The target was a PAS domain-containing protein from Cyanophyceae.

Target sequence: MSDSWTPGAVDALRQQHNLPFVRTDAQGKVVEFNDRFRLIYGWDDRLVGQTIGMILPESFRELHHAGFSRFKLTETSKLLDHPLELATICSNGAEIRSEHFIVAECSDSGGWSFAATLRPLEGPHAC

Starting minibinder sequence: MTLEEIRRLSREEIERLGSAAERPFGDHFAALYREWERNPDDEEVRRKLASFLQYYLAVFEPQ

Backbone model:
Amino acid sequence: MSDSWTPGAVDALRQQHNLPFVRTDAQGKVVEFNDRFRLIYGWDDRLVGQTIGMILPESFRELHHAGFSRFKLTETSKLLDHPLELATICSNGAEIRSEHFIVAECSDSGGWSFAATLRPLEGPHAC
Amino acid sequence: MTLEEIRRLSREEIERLGSAAERPFGDHFAALYREWERNPDDEEVRRKLASFLQYYLAVFEPQ
């Protein structure tokens, strides 16, 4: 009794090749990002395996950890499925105000994954 | 809660959120709030406070 194939929420975001895209595992560790994300925010492959919290201001790190802990308990979050404006940290430490759109997806084996597209909000820039 | 709704919160309501928050979140509210008191027209300070409150409420608000 399998459903017909449809793209999952993460795949839908990944297919938006013109937007910065990043994905994490269930613990918020970065597993992939696209070329647009690298171009705009300057991160390289050393971000893989690090907490996605590294792209948020340091003051948000504890809050980010709390968000994942609460998600584990409730499997819901009001951070998901709508635009969210956040200061976003480039690899060189610069901030770019950005609109995040975050989704979550549970695999058939029960593992959660999180993904976001980002949109810089002020003028053209790259880090 | 929307950013516009957060911008309409009173001083007392912000202080209540900070006092009820577990550390270090309460400490972060206090720091941002003091900076805002010193610089009430600074757009960056207002943006930081609003963004932190929106994120906090999205994590902890039960609705």

All structures and outcomes described here are unverified predictions from a structural model, and none was measured.

The first step applied Arg47→Glu/Gln63→Asp to the binder. Arg47, on helix 4, had rested against the target's like-charged Arg97, while Gln63, at the C-terminus, had grazed the target's Lys78. With these edits, the target was predicted to find the binder a tighter partner, and the variant became the incumbent. Glu47 formed a salt bridge with Arg97, although it also lay near the target's Glu85, and Asp63 still only grazed Lys78. The binder's Lys48 gained a salt bridge to Glu95, its Ser51 hydrogen-bonded to Arg97, and its Arg7 now lay near Arg97. Better charge matching was a plausible cause, but neither edit was tested alone.

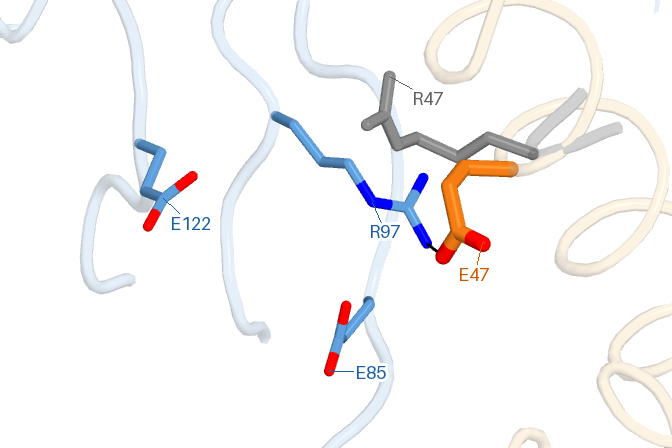
Arg47→Glu beside target Glu85 and Arg97, with the old side chain in gray, the new one in orange and target residues in blue. Dashes in these pictures mark polar contacts in a single prediction; the description keeps to bonds found in a majority of the models.

The next edit was Phe25→Ile, on helix 3, where the ring had lain against the target's Glu62, Leu63 and Ala66. By the model's reckoning, the variant was a much stronger binder than the incumbent, which it replaced. Ile25 kept Glu62 and Leu63 but no longer reached Ala66. With no contact added, the gain may have come from a compact, branched hydrophobe fitting this face of the target helix more snugly.

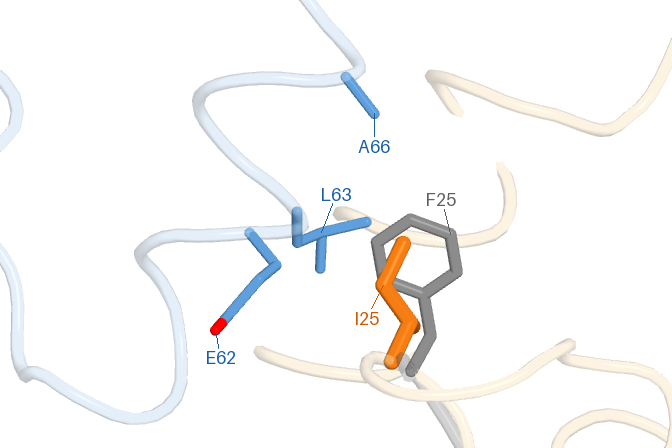
Phe25→Ile with target Glu62, Leu63 and Ala66.

Leu3→Glu changed a helix 1 residue that had leaned on the target's Glu85. Binding to the target probably deteriorated sharply. The model could not place the variant reliably. A carboxylate here would likely have repelled Glu85, and the leucine may also have supported the binder's own fold.

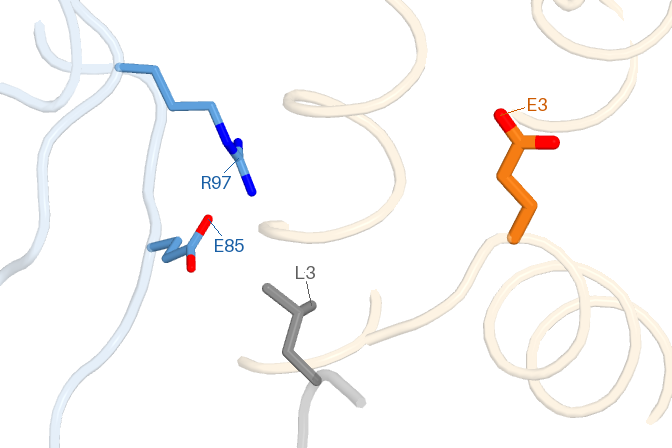
Leu3→Glu overlaid on the incumbent's pose, with target Glu85 and Arg97.

Ile25→Met/Tyr56→Ile was evaluated next. Both original residues had touched the target's Leu63, and Ile25 had also touched Glu62. This binder was predicted to bind far more weakly than the incumbent, and no dependable bound structure emerged. Reshaping both side chains may have disrupted the nonpolar cover over Leu63, though their separate effects were unknown.

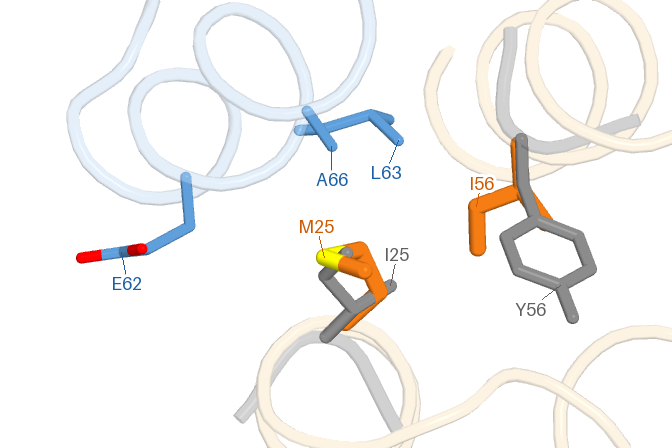
Ile25→Met/Tyr56→Ile with target Glu62, Leu63 and Ala66.

Glu47→Asp shortened the side chain that had been salt-bridged to the target's Arg97 and close to its Glu85. The target was expected to find this an essentially unchanged partner, and Glu47 was retained. Asp47 still touched Arg97, but both the salt bridge and the proximity to Glu85 were gone. The lost attraction and the relieved repulsion may have roughly cancelled.

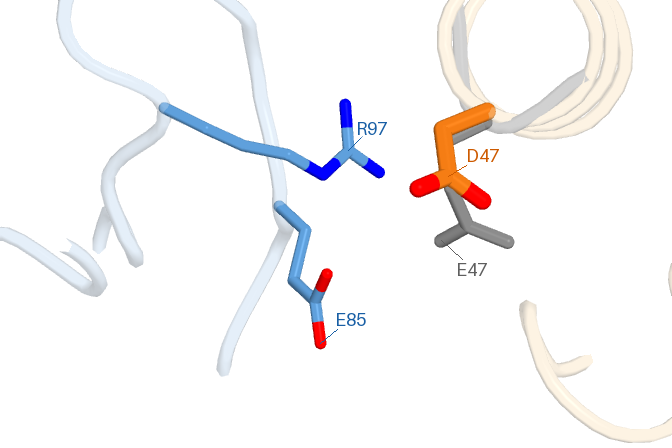
Glu47→Asp with target Glu85 and Arg97.

Tyr55→Trp enlarged a helix 4 residue that had nestled among the target's Phe60, Leu63, His64, Leu79 and Leu86. The model rated the variant a weaker binder than the incumbent. Trp55 reached Leu84 but gave up His64, and the binder's Val59 lost contact with Arg70. The indole was probably too bulky for this largely hydrophobic pocket and shifted the end of the helix.

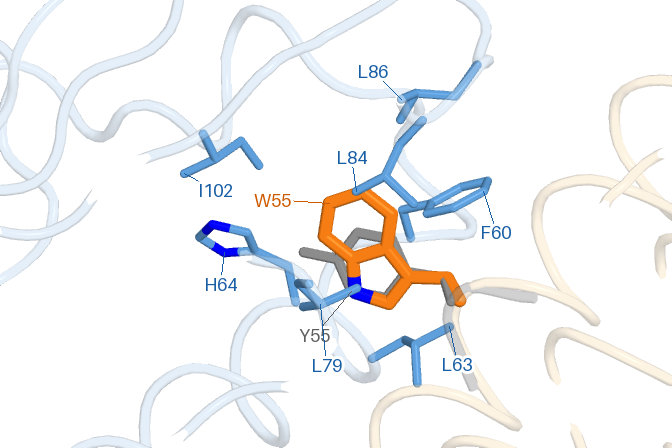
Tyr55→Trp amid target Phe60, Leu63, His64, Leu79, Leu84 and Leu86.

Asp63→Glu lengthened the binder's last residue, which in the incumbent's model now formed a salt bridge with the target's Lys78. Binding probably persisted about unchanged, and Asp63 stayed. Glu63 only brushed Lys78, suggesting that an ion pair at a presumably mobile chain end contributed little.

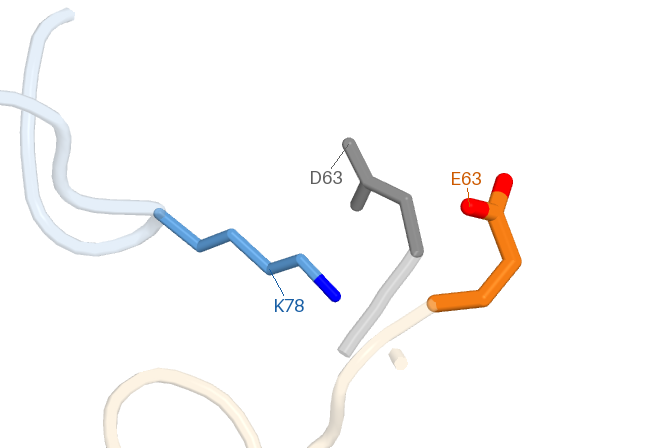
Asp63→Glu with target Lys78.

The next step evaluated Arg7→His on helix 1. The arginine had formed a salt bridge with the target's Glu85 while lying near its Arg97. This binder was computed to bind more weakly than the incumbent. The shorter, mostly neutral His7 made no consistent contact with the target, so the attraction to Glu85 had apparently outweighed any repulsion from Arg97.

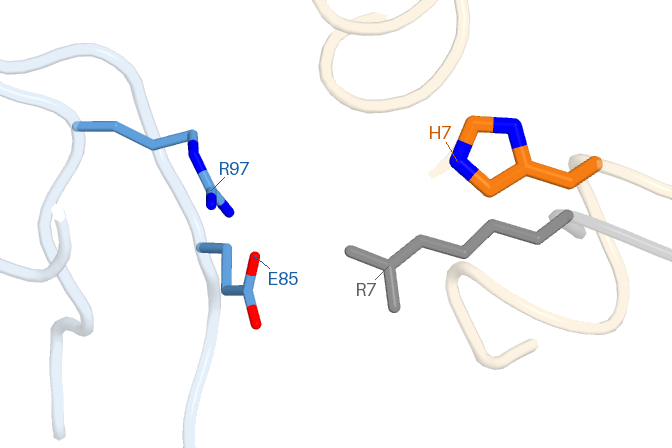
Arg7→His with target Glu85 and Arg97.

Val59→Gln altered a residue near the end of helix 4 that had sat against the target's Ala66, Gly67 and Arg70, with its backbone hydrogen-bonded to Arg70. The target was predicted to find this a much looser partner. Gln59 kept that bond, hydrogen-bonded to the Gly67 backbone and touched Leu79, but the valine's packing was lost. Helix 3 contacts also changed: Ile25 left the target's Glu62, His28 touched Glu62 without hydrogen-bonding to it, and Leu32 met Ser59. A long polar side chain probably fitted poorly in the close approach that glycine allowed.

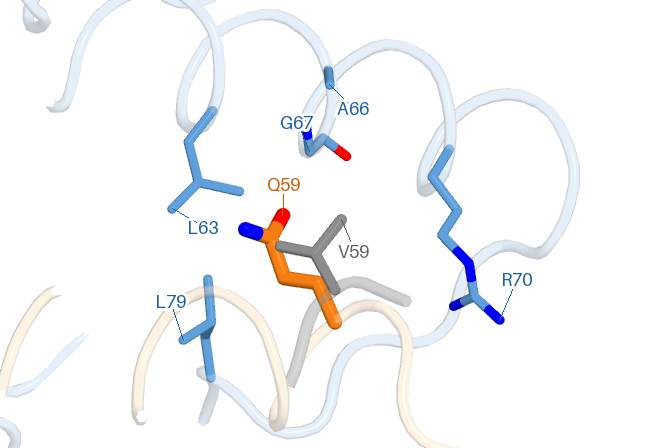
Val59→Gln with target Leu63, Ala66, Gly67, Arg70 and Leu79.

His28→Glu replaced a helix 3 residue that had touched the target's Ser59 and hydrogen-bonded to its Glu62. In the model's estimate, the variant was a stronger binder, and it became the incumbent. Glu28 lay against the target's Ser59, Phe60 and Glu62 and hydrogen-bonded to the backbone of Arg61, Glu62 and Leu63. The binder's Leu32 gained contact with Ser59 and its Lys48 with Pro57, while its Phe60 left Leu63. The carboxylate probably capped exposed amide groups at the start of the target helix, which would explain why an acid was favored so near Glu62.

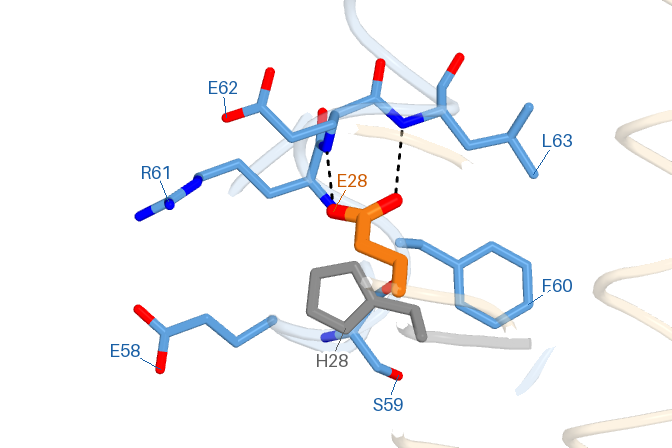
His28→Glu with target Glu58, Ser59, Phe60, Arg61, Glu62 and Leu63.

Ile25→Lys put a charge where the isoleucine had contacted the target's Glu62 and Leu63. Binding probably deteriorated greatly, and the model found no convincing arrangement for the complex. Although lysine could in principle have paired with Glu62, the position seemed to need compact nonpolar packing against Leu63, in keeping with the earlier variants there.

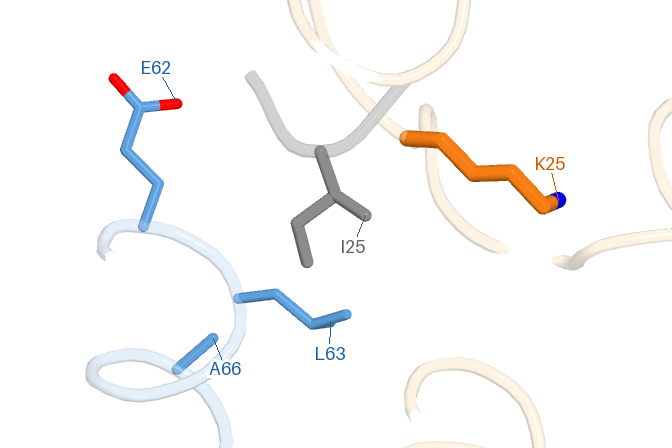
Ile25→Lys with target Glu62, Leu63 and Ala66.

Pro24→Arg/Phe52→Leu was then evaluated. Pro24, on helix 3, had touched the target's Glu62, and Phe52, on helix 4, had lain against the target's Phe60 and Leu63. This binder was expected to bind far more weakly than the incumbent, and its placement on the target was uncertain. Losing the proline's rigidity, the ring's hydrophobic surface or both could have been responsible.

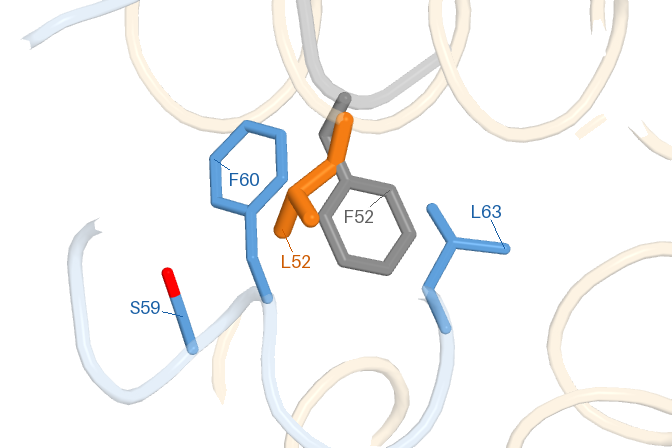
Phe52→Leu with target Ser59, Phe60 and Leu63.

The following step introduced Leu32→Met/Tyr55→Leu. Leu32 had touched the target's Ser59, and Tyr55 had occupied the pocket lined by the target's Phe60, Leu63, His64, Leu79, Leu84 and Leu86. The target was predicted to find the variant a far looser partner. Met32 extended to the target's Phe60, but Leu55 no longer reached His64, Leu79 or Leu84, and the binder's Gln54 also lost Leu84. An underfilled pocket was a likely cause, suggesting with the tryptophan result that tyrosine was about the size it needed, although Met32 could have contributed.

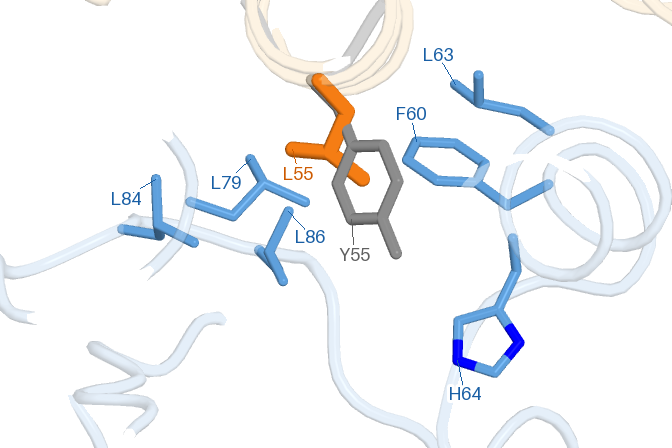
Tyr55→Leu amid target Phe60, Leu63, His64, Leu79, Leu84 and Leu86.

Glu44→Asp/Val59→Ala shortened two helix 4 residues. Glu44 had made no lasting target contact, whereas Val59 had touched the target's Gly67, Arg70 and Leu79. By the model's reckoning, the variant was a weaker binder than the incumbent. Asp44 likewise made no lasting contact, and Ala59 kept Leu79 and the backbone bond to Arg70 but lost the packing against Gly67 and Arg70. Other contacts rearranged, with the binder's Phe60 reaching Gly67 and its Tyr55 losing the target's Phe60. Alanine may have been too small here, though the edits were not separated.

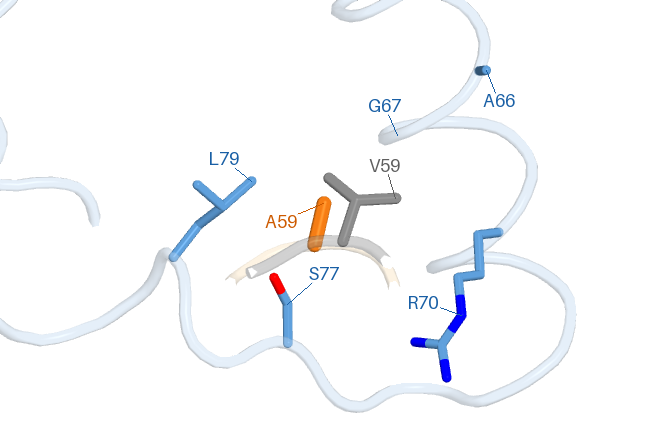
Val59→Ala with target Ala66, Gly67, Arg70 and Leu79.

Phe60→Leu removed the binder's ring at the end of helix 4, which had rested against the target's Ala66 and Arg70. Binding probably deteriorated. Leu60 scarcely reached Arg70, and the neighboring Val59 also lost its packing against that residue. The broad aromatic face presumably suited the arginine better than a smaller aliphatic group did.

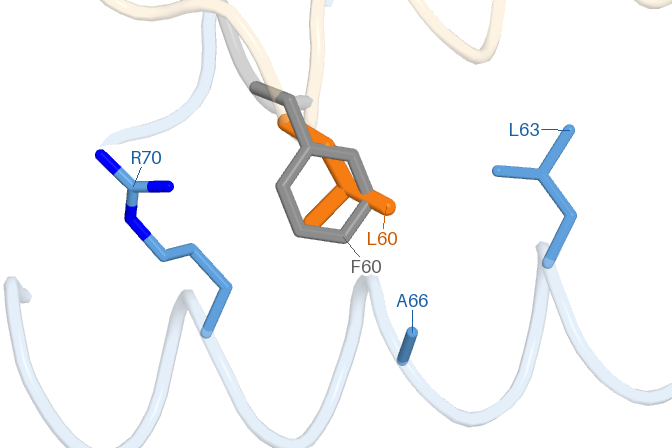
Binder Phe60→Leu with target Leu63, Ala66 and Arg70.

Gln54→Phe was evaluated at a helix 4 position that had touched the target's Leu84. This binder was predicted to bind more weakly than the incumbent. Phe54 also touched Leu84, and the binder's Lys48 gained contact with the target's Phe60. These contacts did not explain the decline.

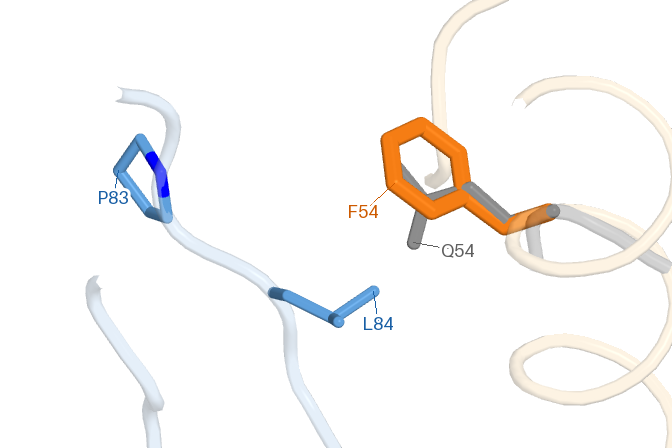
Gln54→Phe with target Pro83 and Leu84.

Leu32→Tyr enlarged the helix 3 residue that had lain against the target's Ser59. The target was expected to find this a looser partner. Tyr32 hydrogen-bonded to Ser59 and reached the target's Phe60, but the binder's Glu47, Lys48 and Tyr55 lost their packing against Arg97, Pro57 and Leu84, respectively. The larger ring may have gained locally at the cost of unseating helix 4.

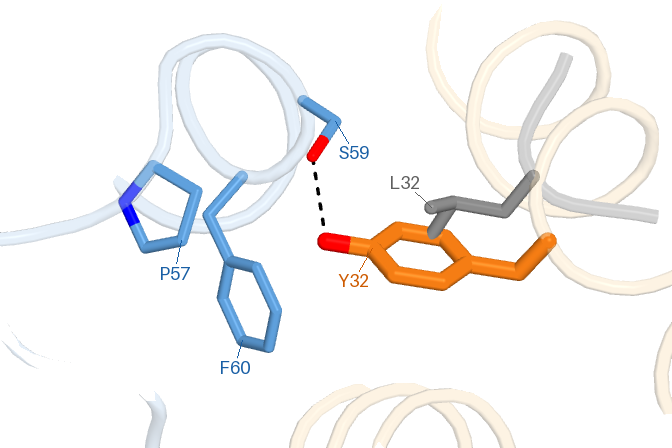
Leu32→Tyr with target Pro57, Ser59 and Phe60.

The best design was therefore the incumbent carrying Phe25→Ile/His28→Glu/Arg47→Glu/Gln63→Asp. It was predicted to bind far more strongly than the starting design, and its interface was modelled with confidence.

Final sequence: MTLEEIRRLSREEIERLGSAAERPIGDEFAALYREWERNPDDEEVREKLASFLQYYLAVFEPD

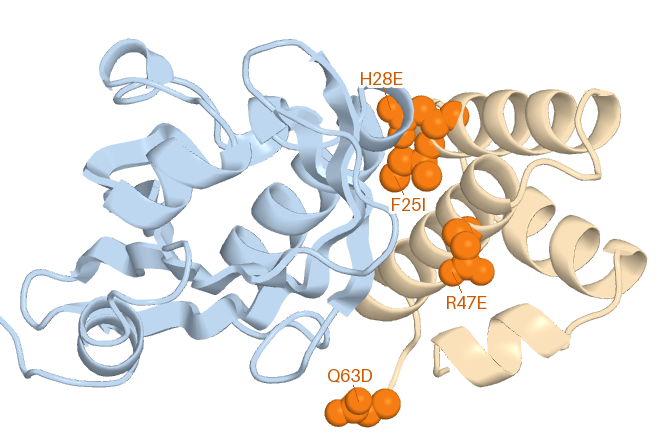
The final complex, with the target in pale blue, the binder in pale orange and side chains that differ from the start as orange spheres.

Overall, the predictions favored closely fitted hydrophobic side chains over the target's Phe60, Leu63 and nearby leucines. On the binder, this meant a compact, branched Ile25, a pocket-filling Tyr55, a valine at position 59 against Gly67 and an aromatic ring at position 60 against Arg70. Pro24, Phe52 and Tyr56 bordered this core, but were changed only in paired edits, all unfavorable.

Around the core, the predictions favored Glu28 at the start of the target helix, Leu3 and a positive Arg7 beside the target's Glu85, and either acid at position 47 facing Arg97. Either acid also served at the binder's C-terminus. They disfavored an acid at position 3, lysine at 25, glutamine at 59, and larger aromatic replacements at 32, 54 and 55, even where these added contacts.